# Exploring a minibinder for a DUF3168 protein, swap by swap

The target is a DUF3168 domain-containing protein from Xanthomonadaceae.

Target sequence: MIETIIQSLLTAQPALAGGQVYTDVLPDPVQSPYITHRYLGGELGMTFRGPDGSEAGSVQIDCWAESAGEATTLALQVYKRLSEQNTDFAASSIRRLPSAYDLNTKLHRVSWEVAITIAIAIDQEEQS

Starting minibinder: MKNFSEEETEEILKELLEDEKLIKKFTPEMIELFRQDFDQMPDEELEKIFKDSPVLKEIFRKN

Computed backbone of the complex, before any changes:
């Protein structure tokens, strides 16, 4: 699952945002700084490419903090982890999204959109 | 000046090399968005970011 991979990547020691990494639903109350991520693949209806078993989708990763500088620092840490070599997935595109400021929470957001490719395990011989 | 042990020197060099790899992957669009954000930041926040990444400071220095 793409979400599980992102969660594990961002919470691997040393955990980013002190381990405050969430998928869809935030704790109430939530402490800043924190990271949220959500899967975007369904918006295009194209989470699947090729008959031979790679899976691709996009994830939005939002870095929230009380200052723009803190949010940017956290986003750079996220970018570094996404850019590291690993065997579980490929981040084929990492794109900055425009920053935002949430007037209700008074938090700054710096965001990435990431194209993730997972090799589907052909070893299982799934024939349906 | 003897502020750094051999271990600290190796860590600083590793961080600089990692910063170069990050910057090598930046697209013009990413650079523009970071520049817009940095232009809106107080100098104190910028100095914290650039203290941790001197390579970013070089790229985003004002012309």
């Amino acid at each position: 699952m793409i979400e599980t991979i992102i969660q594990s990547l961002l919470t691997a020691q040393p955990a980013l945002a002190g381990g405050q990494v969430y998928t869809d639903v935030l704790p109430d109350p939530v402490q800043s700084p924190y990271i949220t991520h959500r899967y975007l693949g369904g918006e295009l209806g194209m989470t699947f490419r090729g008959p031979d078993g790679s899976e691709a989708g996009s994830v939005q990763i939002d870095c929230w903090a009380e200052s723009a500088g803190e949010a940017t620092t956290l986003a750079l840490q996220v970018y570094k982890r996404l850019s590291e070599q690993n065997t579980d997935f490929a981040a084929s595109s990492i794109r900055r999204l425009p920053s935002a400021y949430d007037l209700n929470t008074k938090l700054h957001r710096v965001s990435w959109e990431v194209a993730i490719t997972i090799a589907i395990a052909i070893d299982q011989e799934e024939q349906s | 000046m003897k502020n750094f042990s051999e271990e600290e020197t190796e860590e600083i060099l590793k961080e600089l090399l990692e910063d170069e790899k990050l910057i090598k992957k930046f697209t013009p669009e990413m650079i523009e968005l970071f520049r817009q954000d940095f232009d809106q930041m107080p100098d104190e926040e910028l100095e914290k970011i650039f203290k941790d990444s001197p390579v970013l400071k070089e790229i985003f220095r004002k012309n």

All structures and outcomes below are predictions from a structural model, and none has been verified by experiment.

## Mutant 1

Q: What do p.Leu22Glu in binder helix 2 and p.Phe34Leu in helix 3 do to the starting design?

A: They are predicted to weaken binding greatly. Leu22 originally rests against target Tyr79, Lys80 and Ser83, and Phe34 against target Thr72, Leu76, Arg96 and Trp112. The mutant cannot be placed reliably; either the new charge or the missing ring could be responsible. The starting design remains the template, the best so far and the base for the next swap.

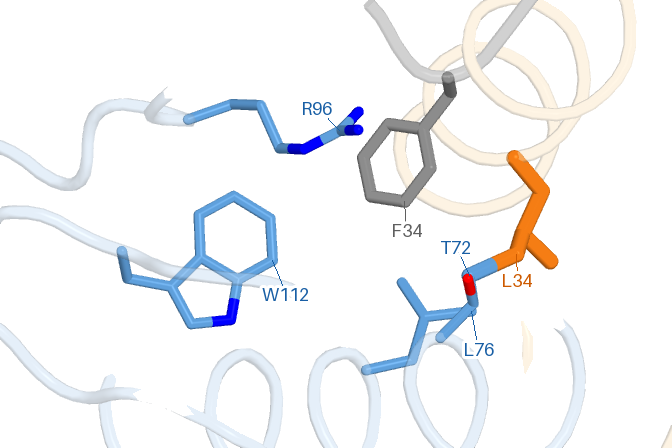
Binder p.Phe34Leu, with the old side chain in gray, the new one in orange, and target Thr72, Leu76, Arg96 and Trp112 in blue. Dashes in these pictures mark polar contacts in a single prediction; a bond that most other predictions lack is treated as absent in the text.

## Mutant 2

Q: How does the binder respond to p.Lys25Arg in helix 2 with p.Phe34Tyr?

A: Predicted binding is much weaker, with no dependable bound arrangement. Lys25 only grazes target Tyr79, so suspicion falls on position 34, where tyrosine adds a hydroxyl to a closely surrounded ring, though the swaps are not tested separately.

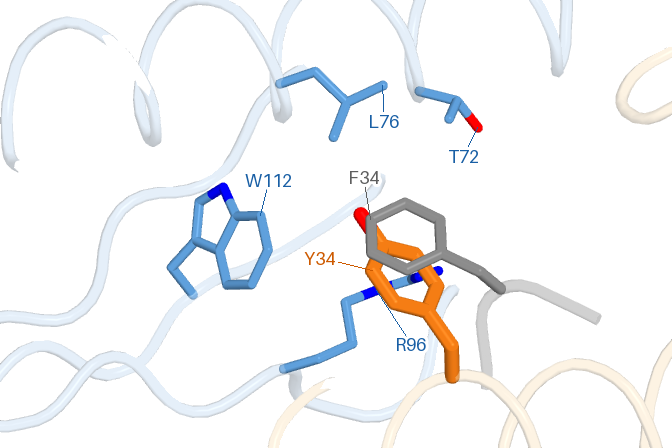
Binder p.Phe34Tyr among target Thr72, Leu76, Arg96 and Trp112.

## Mutant 3

Q: What comes of p.Leu56Ala in binder helix 5?

A: The swap is predicted to strengthen binding, and it enters the template. Leu56 touches target Leu76, whereas alanine makes no lasting contact. The binder shifts, bringing its Ile12 against target Thr73 and Gln77 and its Leu16 against Leu76, while its Glu45 leaves target Gly69 and its Ile49 leaves Thr72. Removing bulk may let helix 1 settle onto the target.

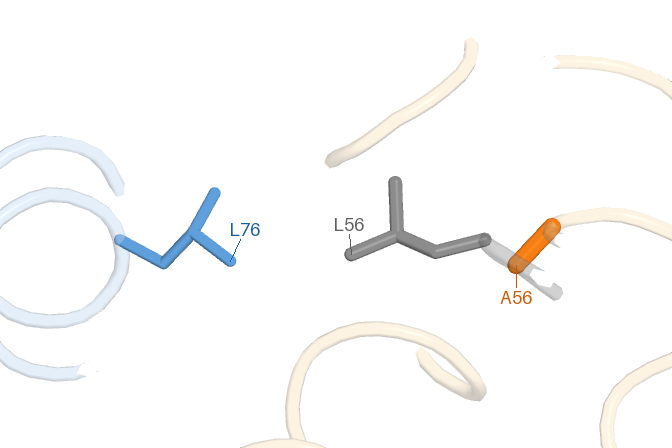
Binder p.Leu56Ala beside target Leu76.

## Mutant 4

Q: What about p.Leu16Gly in binder helix 1 together with p.Asp37Glu in helix 3?

A: The pair is predicted to be highly deleterious. Leu16 lies against target Leu76, Gln77 and Lys80, but glycine only brushes Leu76. Glu37 keeps aspartate's salt bridge to target Arg96 and hydrogen bond to Ser99. Glycine plausibly costs both nonpolar surface and helix stability, although the longer acid may contribute too.

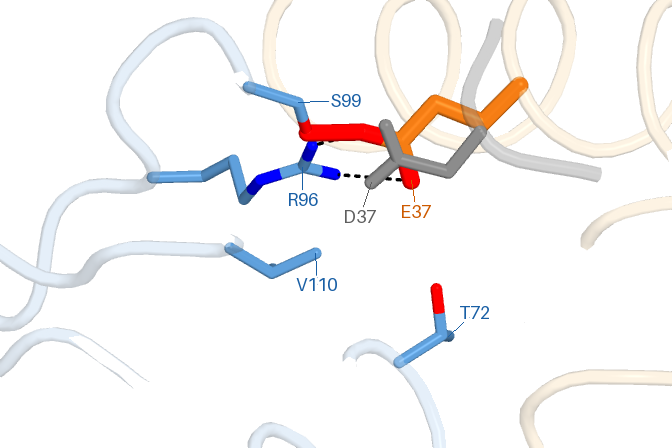
Binder p.Asp37Glu with target Thr72, Arg96, Ser99 and Val110.

## Mutant 5

Q: How do p.Leu22Ser in binder helix 2 and p.Asp39Asn in helix 3 fare?

A: Predicted binding is improved, and both swaps carry forward. Serine gives up leucine's contacts with target Tyr79 and Lys80, while position 39 has no consistent contact before or after. The binder moves again: its Leu17 meets target Leu76, Tyr79 and Lys80, and its Ile12 disengages. A smaller residue 22 may make room for Leu17.

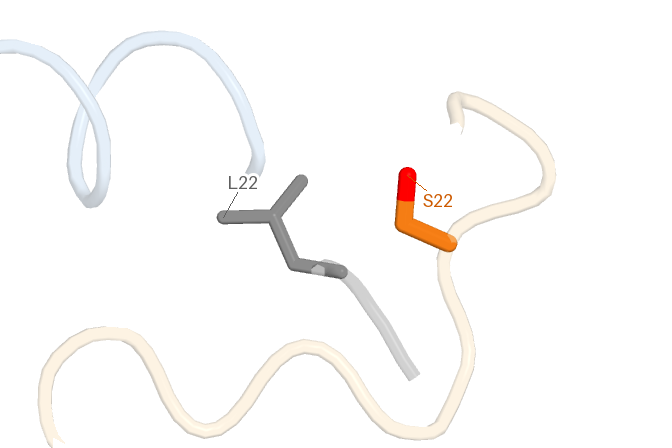
Binder p.Leu22Ser, with the old binder overlaid on the new pose and no target residue near enough to draw.

## Mutant 6

Q: What happens when p.Ser22Leu restores the binder's original leucine?

A: The reversal is predicted to weaken binding. Leucine reaches target Lys80 and makes a backbone hydrogen bond to Tyr79, but binder Lys24 loses target Ala91 and Ser92, and binder Met30 loses Tyr79. Because Asn39 stays, this isolates a preference for serine over leucine here. Local gains apparently come at a price elsewhere.

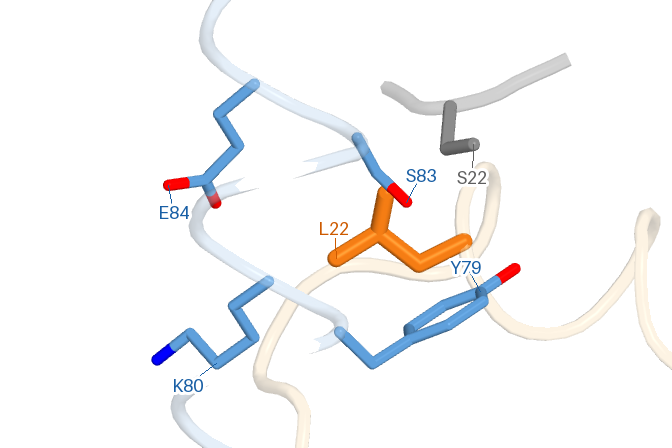
Binder p.Ser22Leu near target Tyr79, Lys80, Ser83 and Glu84, with the old binder overlaid on the new pose.

## Mutant 7

Q: What is the effect of p.Ile49Val in binder helix 4?

A: Predicted binding is reduced. Both side chains touch target Gly69 and Thr72, so the local contacts do not explain the difference. Farther away, binder Lys24 loses its hold on target Ala91 and Ser92, perhaps because the shorter valine subtly changes how the binder sits.

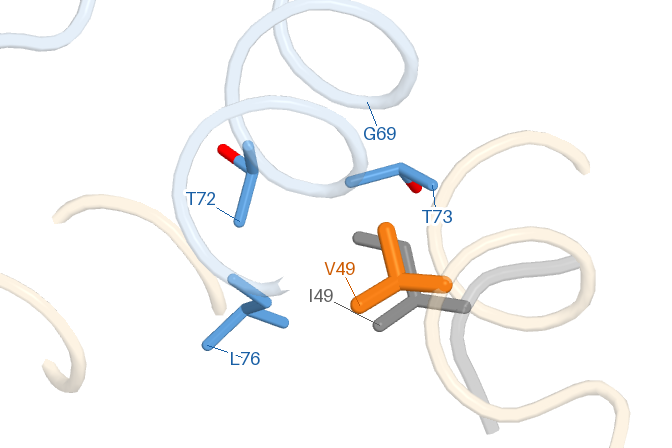
Binder p.Ile49Val facing target Gly69, Thr72, Thr73 and Leu76.

## Mutant 8

Q: Where do p.Phe26Met in a binder loop and p.Glu45Asp in helix 4 lead?

A: Together they are predicted to stabilize the complex, and both join the template. Phe26 leans on target Tyr79, whereas Met26 hydrogen-bonds to it through the binder backbone. Asp45 still touches target Gly69 but lacks glutamate's hydrogen bond to that residue's backbone.

The backbones of binder Leu17 and Ser22 gain hydrogen bonds to target Lys80 and Tyr79, respectively, while binder Lys24 releases target Ala91 and Ser92. Flexible methionine may allow a closer fit around Tyr79, but neither swap can be credited alone.

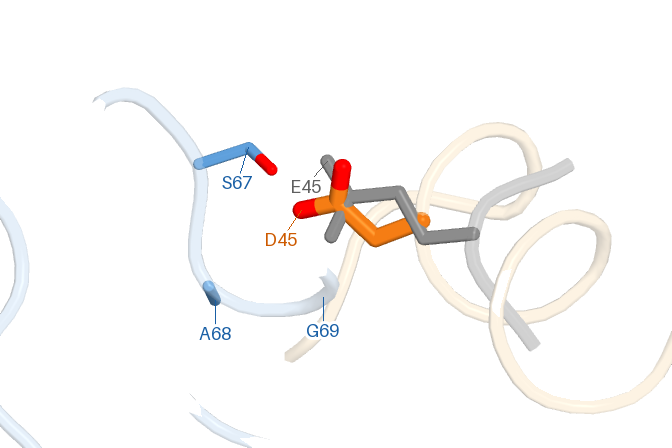
Binder p.Glu45Asp next to target Ser67, Ala68 and Gly69.

## Mutant 9

Q: What if the binder takes two valines, through p.Ser22Val and p.Ile49Val?

A: Predicted binding is far weaker. Val22 keeps serine's contacts with target Tyr79 and adds Ser83, while Val49 keeps target Gly69 but loses Thr72. Binder Lys25 moves its hydrogen bond from the backbone of target Ala91 to that of Ser83. A branched residue at 22 may compound the cost of shortening Ile49.

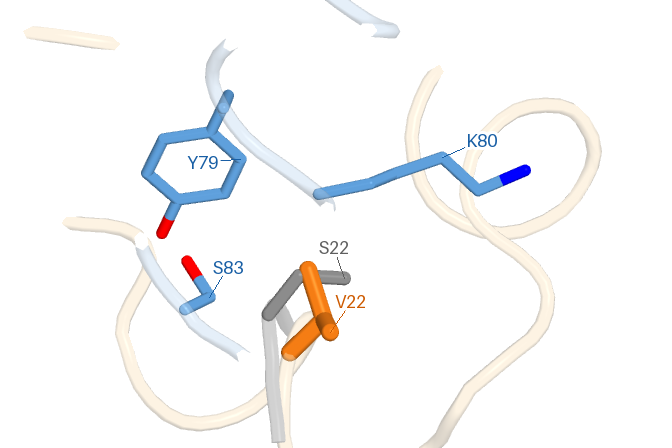
Binder p.Ser22Val alongside target Tyr79, Lys80 and Ser83.

## Mutant 10

Q: How does the template take p.Lys25Thr with p.Phe34Gln?

A: The combination is predicted to be roughly neutral, and the template stands. Lys25 contacts target Ser83 and the Ala91 backbone; threonine instead hydrogen-bonds to Tyr79 and Ser83. Gln34 trades the ring's broad packing for a hydrogen bond to target Arg96, and binder Glu29 gains a salt bridge to target Arg95. These polar interactions may offset the lost ring.

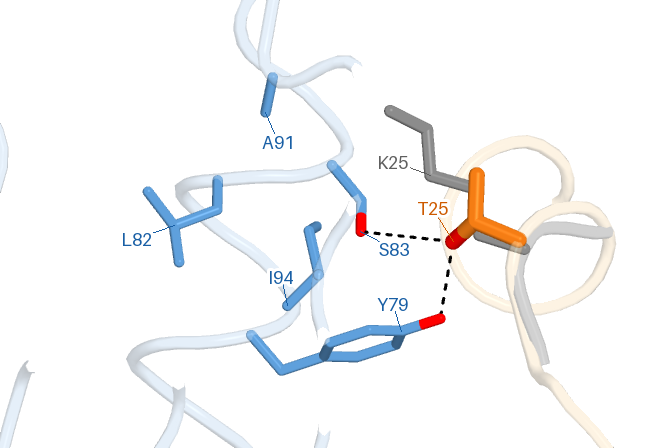
Binder p.Lys25Thr with target Tyr79, Leu82, Ser83, Ala91 and Ile94.

## Mutant 11

Q: What follows from p.Asp37Phe in binder helix 3 and p.Met41Gln in the loop after it?

A: They are predicted to destabilize the complex severely. In the template, Asp37 bonds to target Arg96 and Ser99, and Met41 covers target Ala68 and Thr72. The mutant has no trustworthy placement. Phenylalanine cannot form the salt bridge, and glutamine is more polar than methionine, so both could hurt.

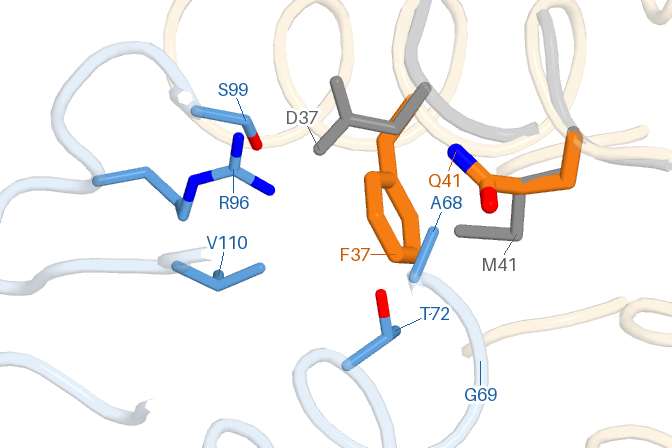
Binder p.Asp37Phe and p.Met41Gln, superimposed on the template's pose, with target Ala68, Gly69, Thr72, Arg96, Ser99 and Val110.

## Mutant 12

Q: What do p.Leu13Met in binder helix 1 and p.Met41Ile bring?

A: Predicted binding is sharply reduced, and the binder's position becomes uncertain. Leu13 only skims target Leu76, while Met41 lies on target Ala68 and Thr72. Branched isoleucine may lack the reach and flexibility to do the same, though an effect of Met13 on the binder's fold is also possible.

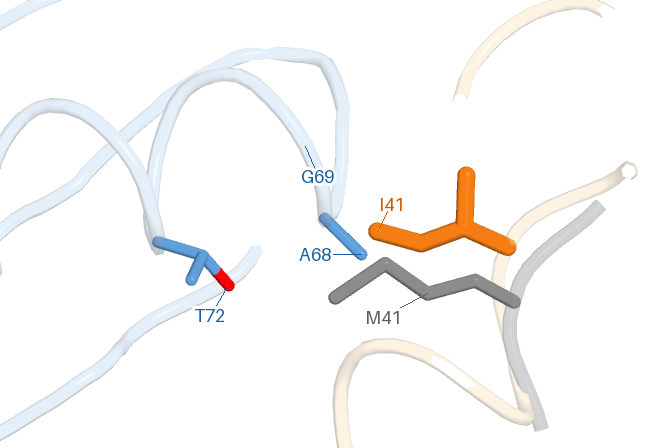
Binder p.Met41Ile by target Ala68, Gly69 and Thr72.

## Mutant 13

Q: How does p.Asp45Leu in binder helix 4 play out?

A: It is predicted to be strongly deleterious. Leucine fails to keep aspartate's contact with target Gly69, and the binder repositions. Its Phe4 meets target Glu70 and Thr73, but its Leu17 comes off target Tyr79 and Lys80. An acid may suit this spot because Gly69 lies near the start of a target helix, where negative charge is often favorable.

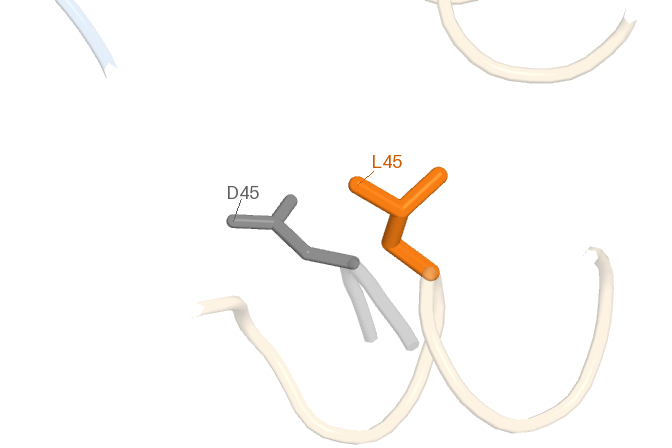
Binder p.Asp45Leu, with the old binder superimposed on the new pose and no target residue within drawing range.

## Mutant 14

Q: What results from combining p.Leu13Phe and p.Asp37Glu in the binder?

A: The pair is predicted to weaken binding greatly, and no clear binding mode emerges. Leu13 has only marginal contact with target Leu76, so a bulky ring might disturb the binder's own packing. Glutamate, meanwhile, lengthens the side chain that engages target Arg96 and Ser99.

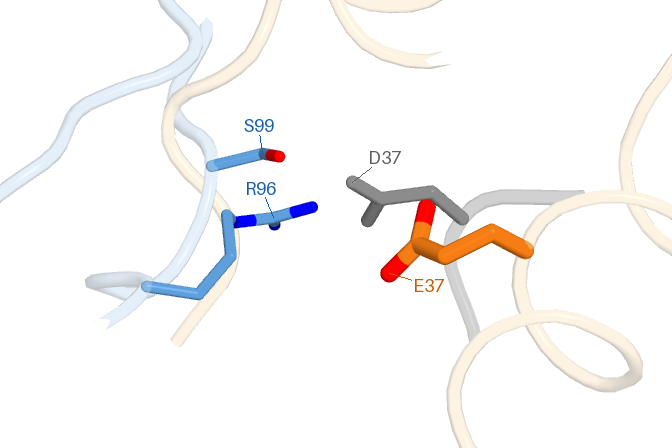
Binder p.Asp37Glu, overlaid on the template's pose, with target Arg96 and Ser99.

## Mutant 15

Q: And binder swaps p.Asp37Asn and p.Asp45Pro?

A: Predicted binding is much weaker, again without a reliable placement. Asparagine resembles aspartate in shape but lacks the charge that pairs with target Arg96. Proline removes the acid beside target Gly69 and may distort binder helix 4. Either change could account for the loss.

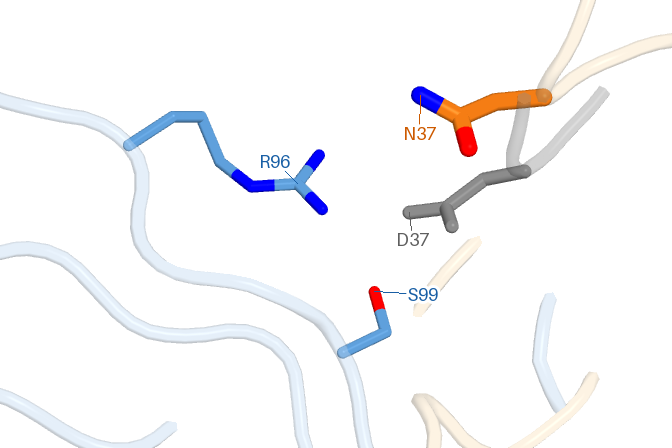
Binder p.Asp37Asn, mapped onto the template's pose, near target Arg96 and Ser99.

## Mutant 16

Q: What do the neighboring swaps p.Lys21Glu and p.Ser22Leu do in binder helix 2?

A: They are predicted to destabilize the complex. Glu21 drops lysine's faint contacts with target Ser83 and Gln85. Leu22 retains target Tyr79 and adds Lys80, but binder Lys25 loses target Ser83 and Ala91, and binder Met26 trades its hydrogen bond to Tyr79 for simple packing. As in mutant 6, leucine seems to displace its neighbors' interactions.

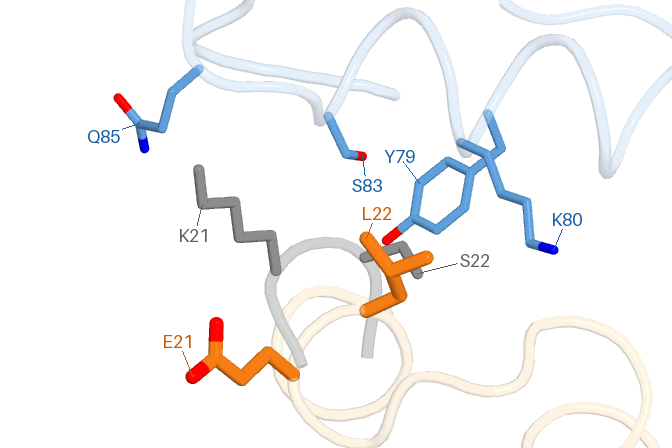
Binder p.Ser22Leu and p.Lys21Glu with target Tyr79, Lys80, Ser83 and Gln85.

## Mutant 17

Q: What if p.Met30Leu and p.Phe34Leu add two leucines to binder helix 3?

A: Predicted binding is greatly reduced. Leu30 keeps target Arg96 and Trp112 but loses Tyr79. Leu34 keeps only target Leu76, giving up Thr72, Arg96 and Trp112. Hydrophobicity alone appears insufficient here: methionine's length and phenylalanine's broad face probably fill this surface better.

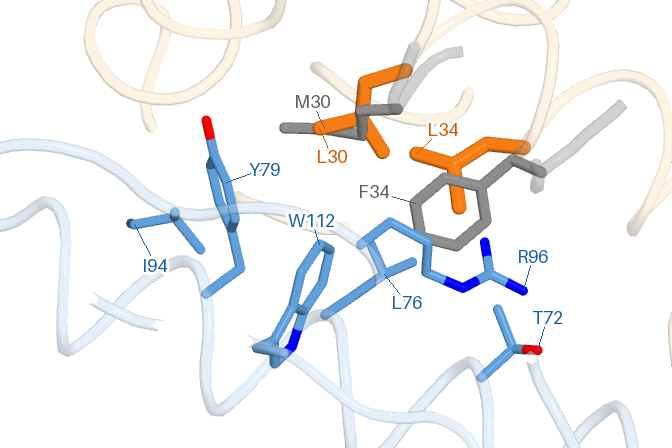
Binder p.Met30Leu and p.Phe34Leu amid target Thr72, Leu76, Tyr79, Ile94, Arg96 and Trp112.

## Mutant 18

Q: How does p.Leu16Phe in binder helix 1 fare alongside p.Ile49Val?

A: The mutant is predicted to be deleterious. Phe16 keeps target Leu76 and also reaches Thr73, while Val49 again loses target Thr72. Valine is unfavorable by itself in mutant 7, so it may explain this result, leaving the effect of Phe16 unresolved.

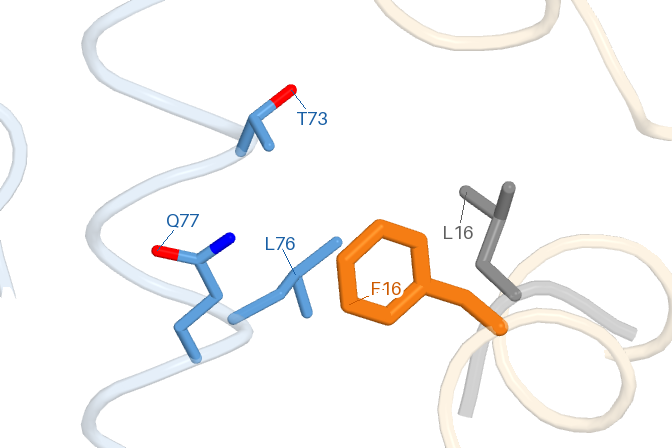
Binder p.Leu16Phe beside target Thr73, Leu76 and Gln77.

## Mutant 19

Q: What does binder swap p.Asp37Glu do on its own?

A: Predicted binding is weaker. Glutamate preserves the bonds to target Arg96 and Ser99 and even adds a hydrogen bond to the Ser99 backbone, yet binder Met41 loses target Thr72. The extra methylene may nudge the adjoining loop away, suggesting that length matters as well as charge.

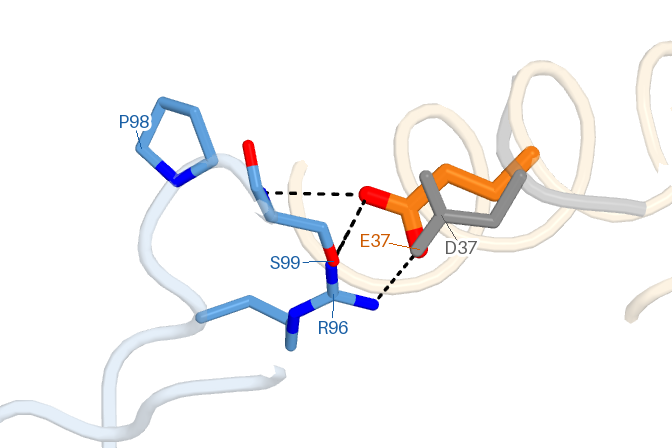
Binder p.Asp37Glu with target Arg96, Pro98 and Ser99.

## What the target wants

The best design is mutant 8, which carries p.Leu22Ser, p.Phe26Met, p.Asp39Asn, p.Glu45Asp and p.Leu56Ala. Its predicted binding is far stronger than the starting design's, and its interface is modelled with confidence.

Final sequence: MKNFSEEETEEILKELLEDEKSIKKMTPEMIELFRQDFNQMPDEDLEKIFKDSPVAKEIFRKN

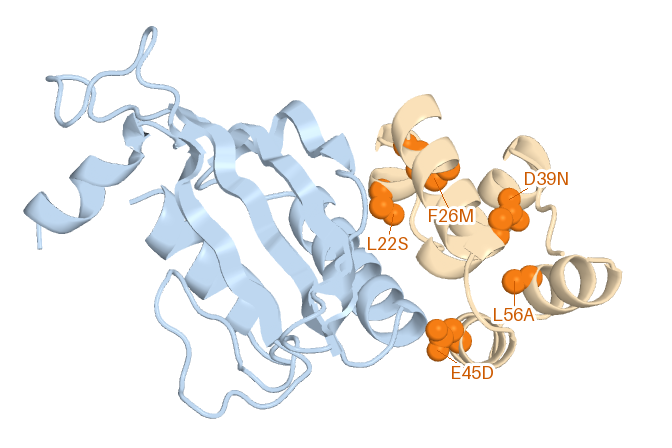
The whole final complex, with the target in pale blue, the binder in pale orange, and side chains changed from the start as orange spheres.

The predictions favor a binder whose helix 3 covers the target surface around Arg96 and Trp112. That means a long, flexible Met30, a broad Phe34, and a short acid, Asp37, to engage target Arg96 and Ser99. Glutamine at 34 is tolerated alongside Thr25, so a polar alternative to the ring seems possible.

Along the target's helix, they favor nonpolar Leu16 and Leu17 against target Leu76, Tyr79 and Lys80, with a small Ser22 and the Met26 backbone bonding to Tyr79. Near target Ala68, Gly69 and Thr72, the preferred binder residues are Met41, an acid at 45 and Ile49. Binder position 56 does better as alanine than leucine.

Single swaps argue against leucine at binder positions 22 or 45, glutamate at 37 and valine at 49. Paired swaps also caution against glycine at 16, leucine or tyrosine at 34, removing the charge at 37 and replacing Met41. A side chain that gains contacts can still weaken predicted binding, so each swap is best judged by what happens across the whole interface.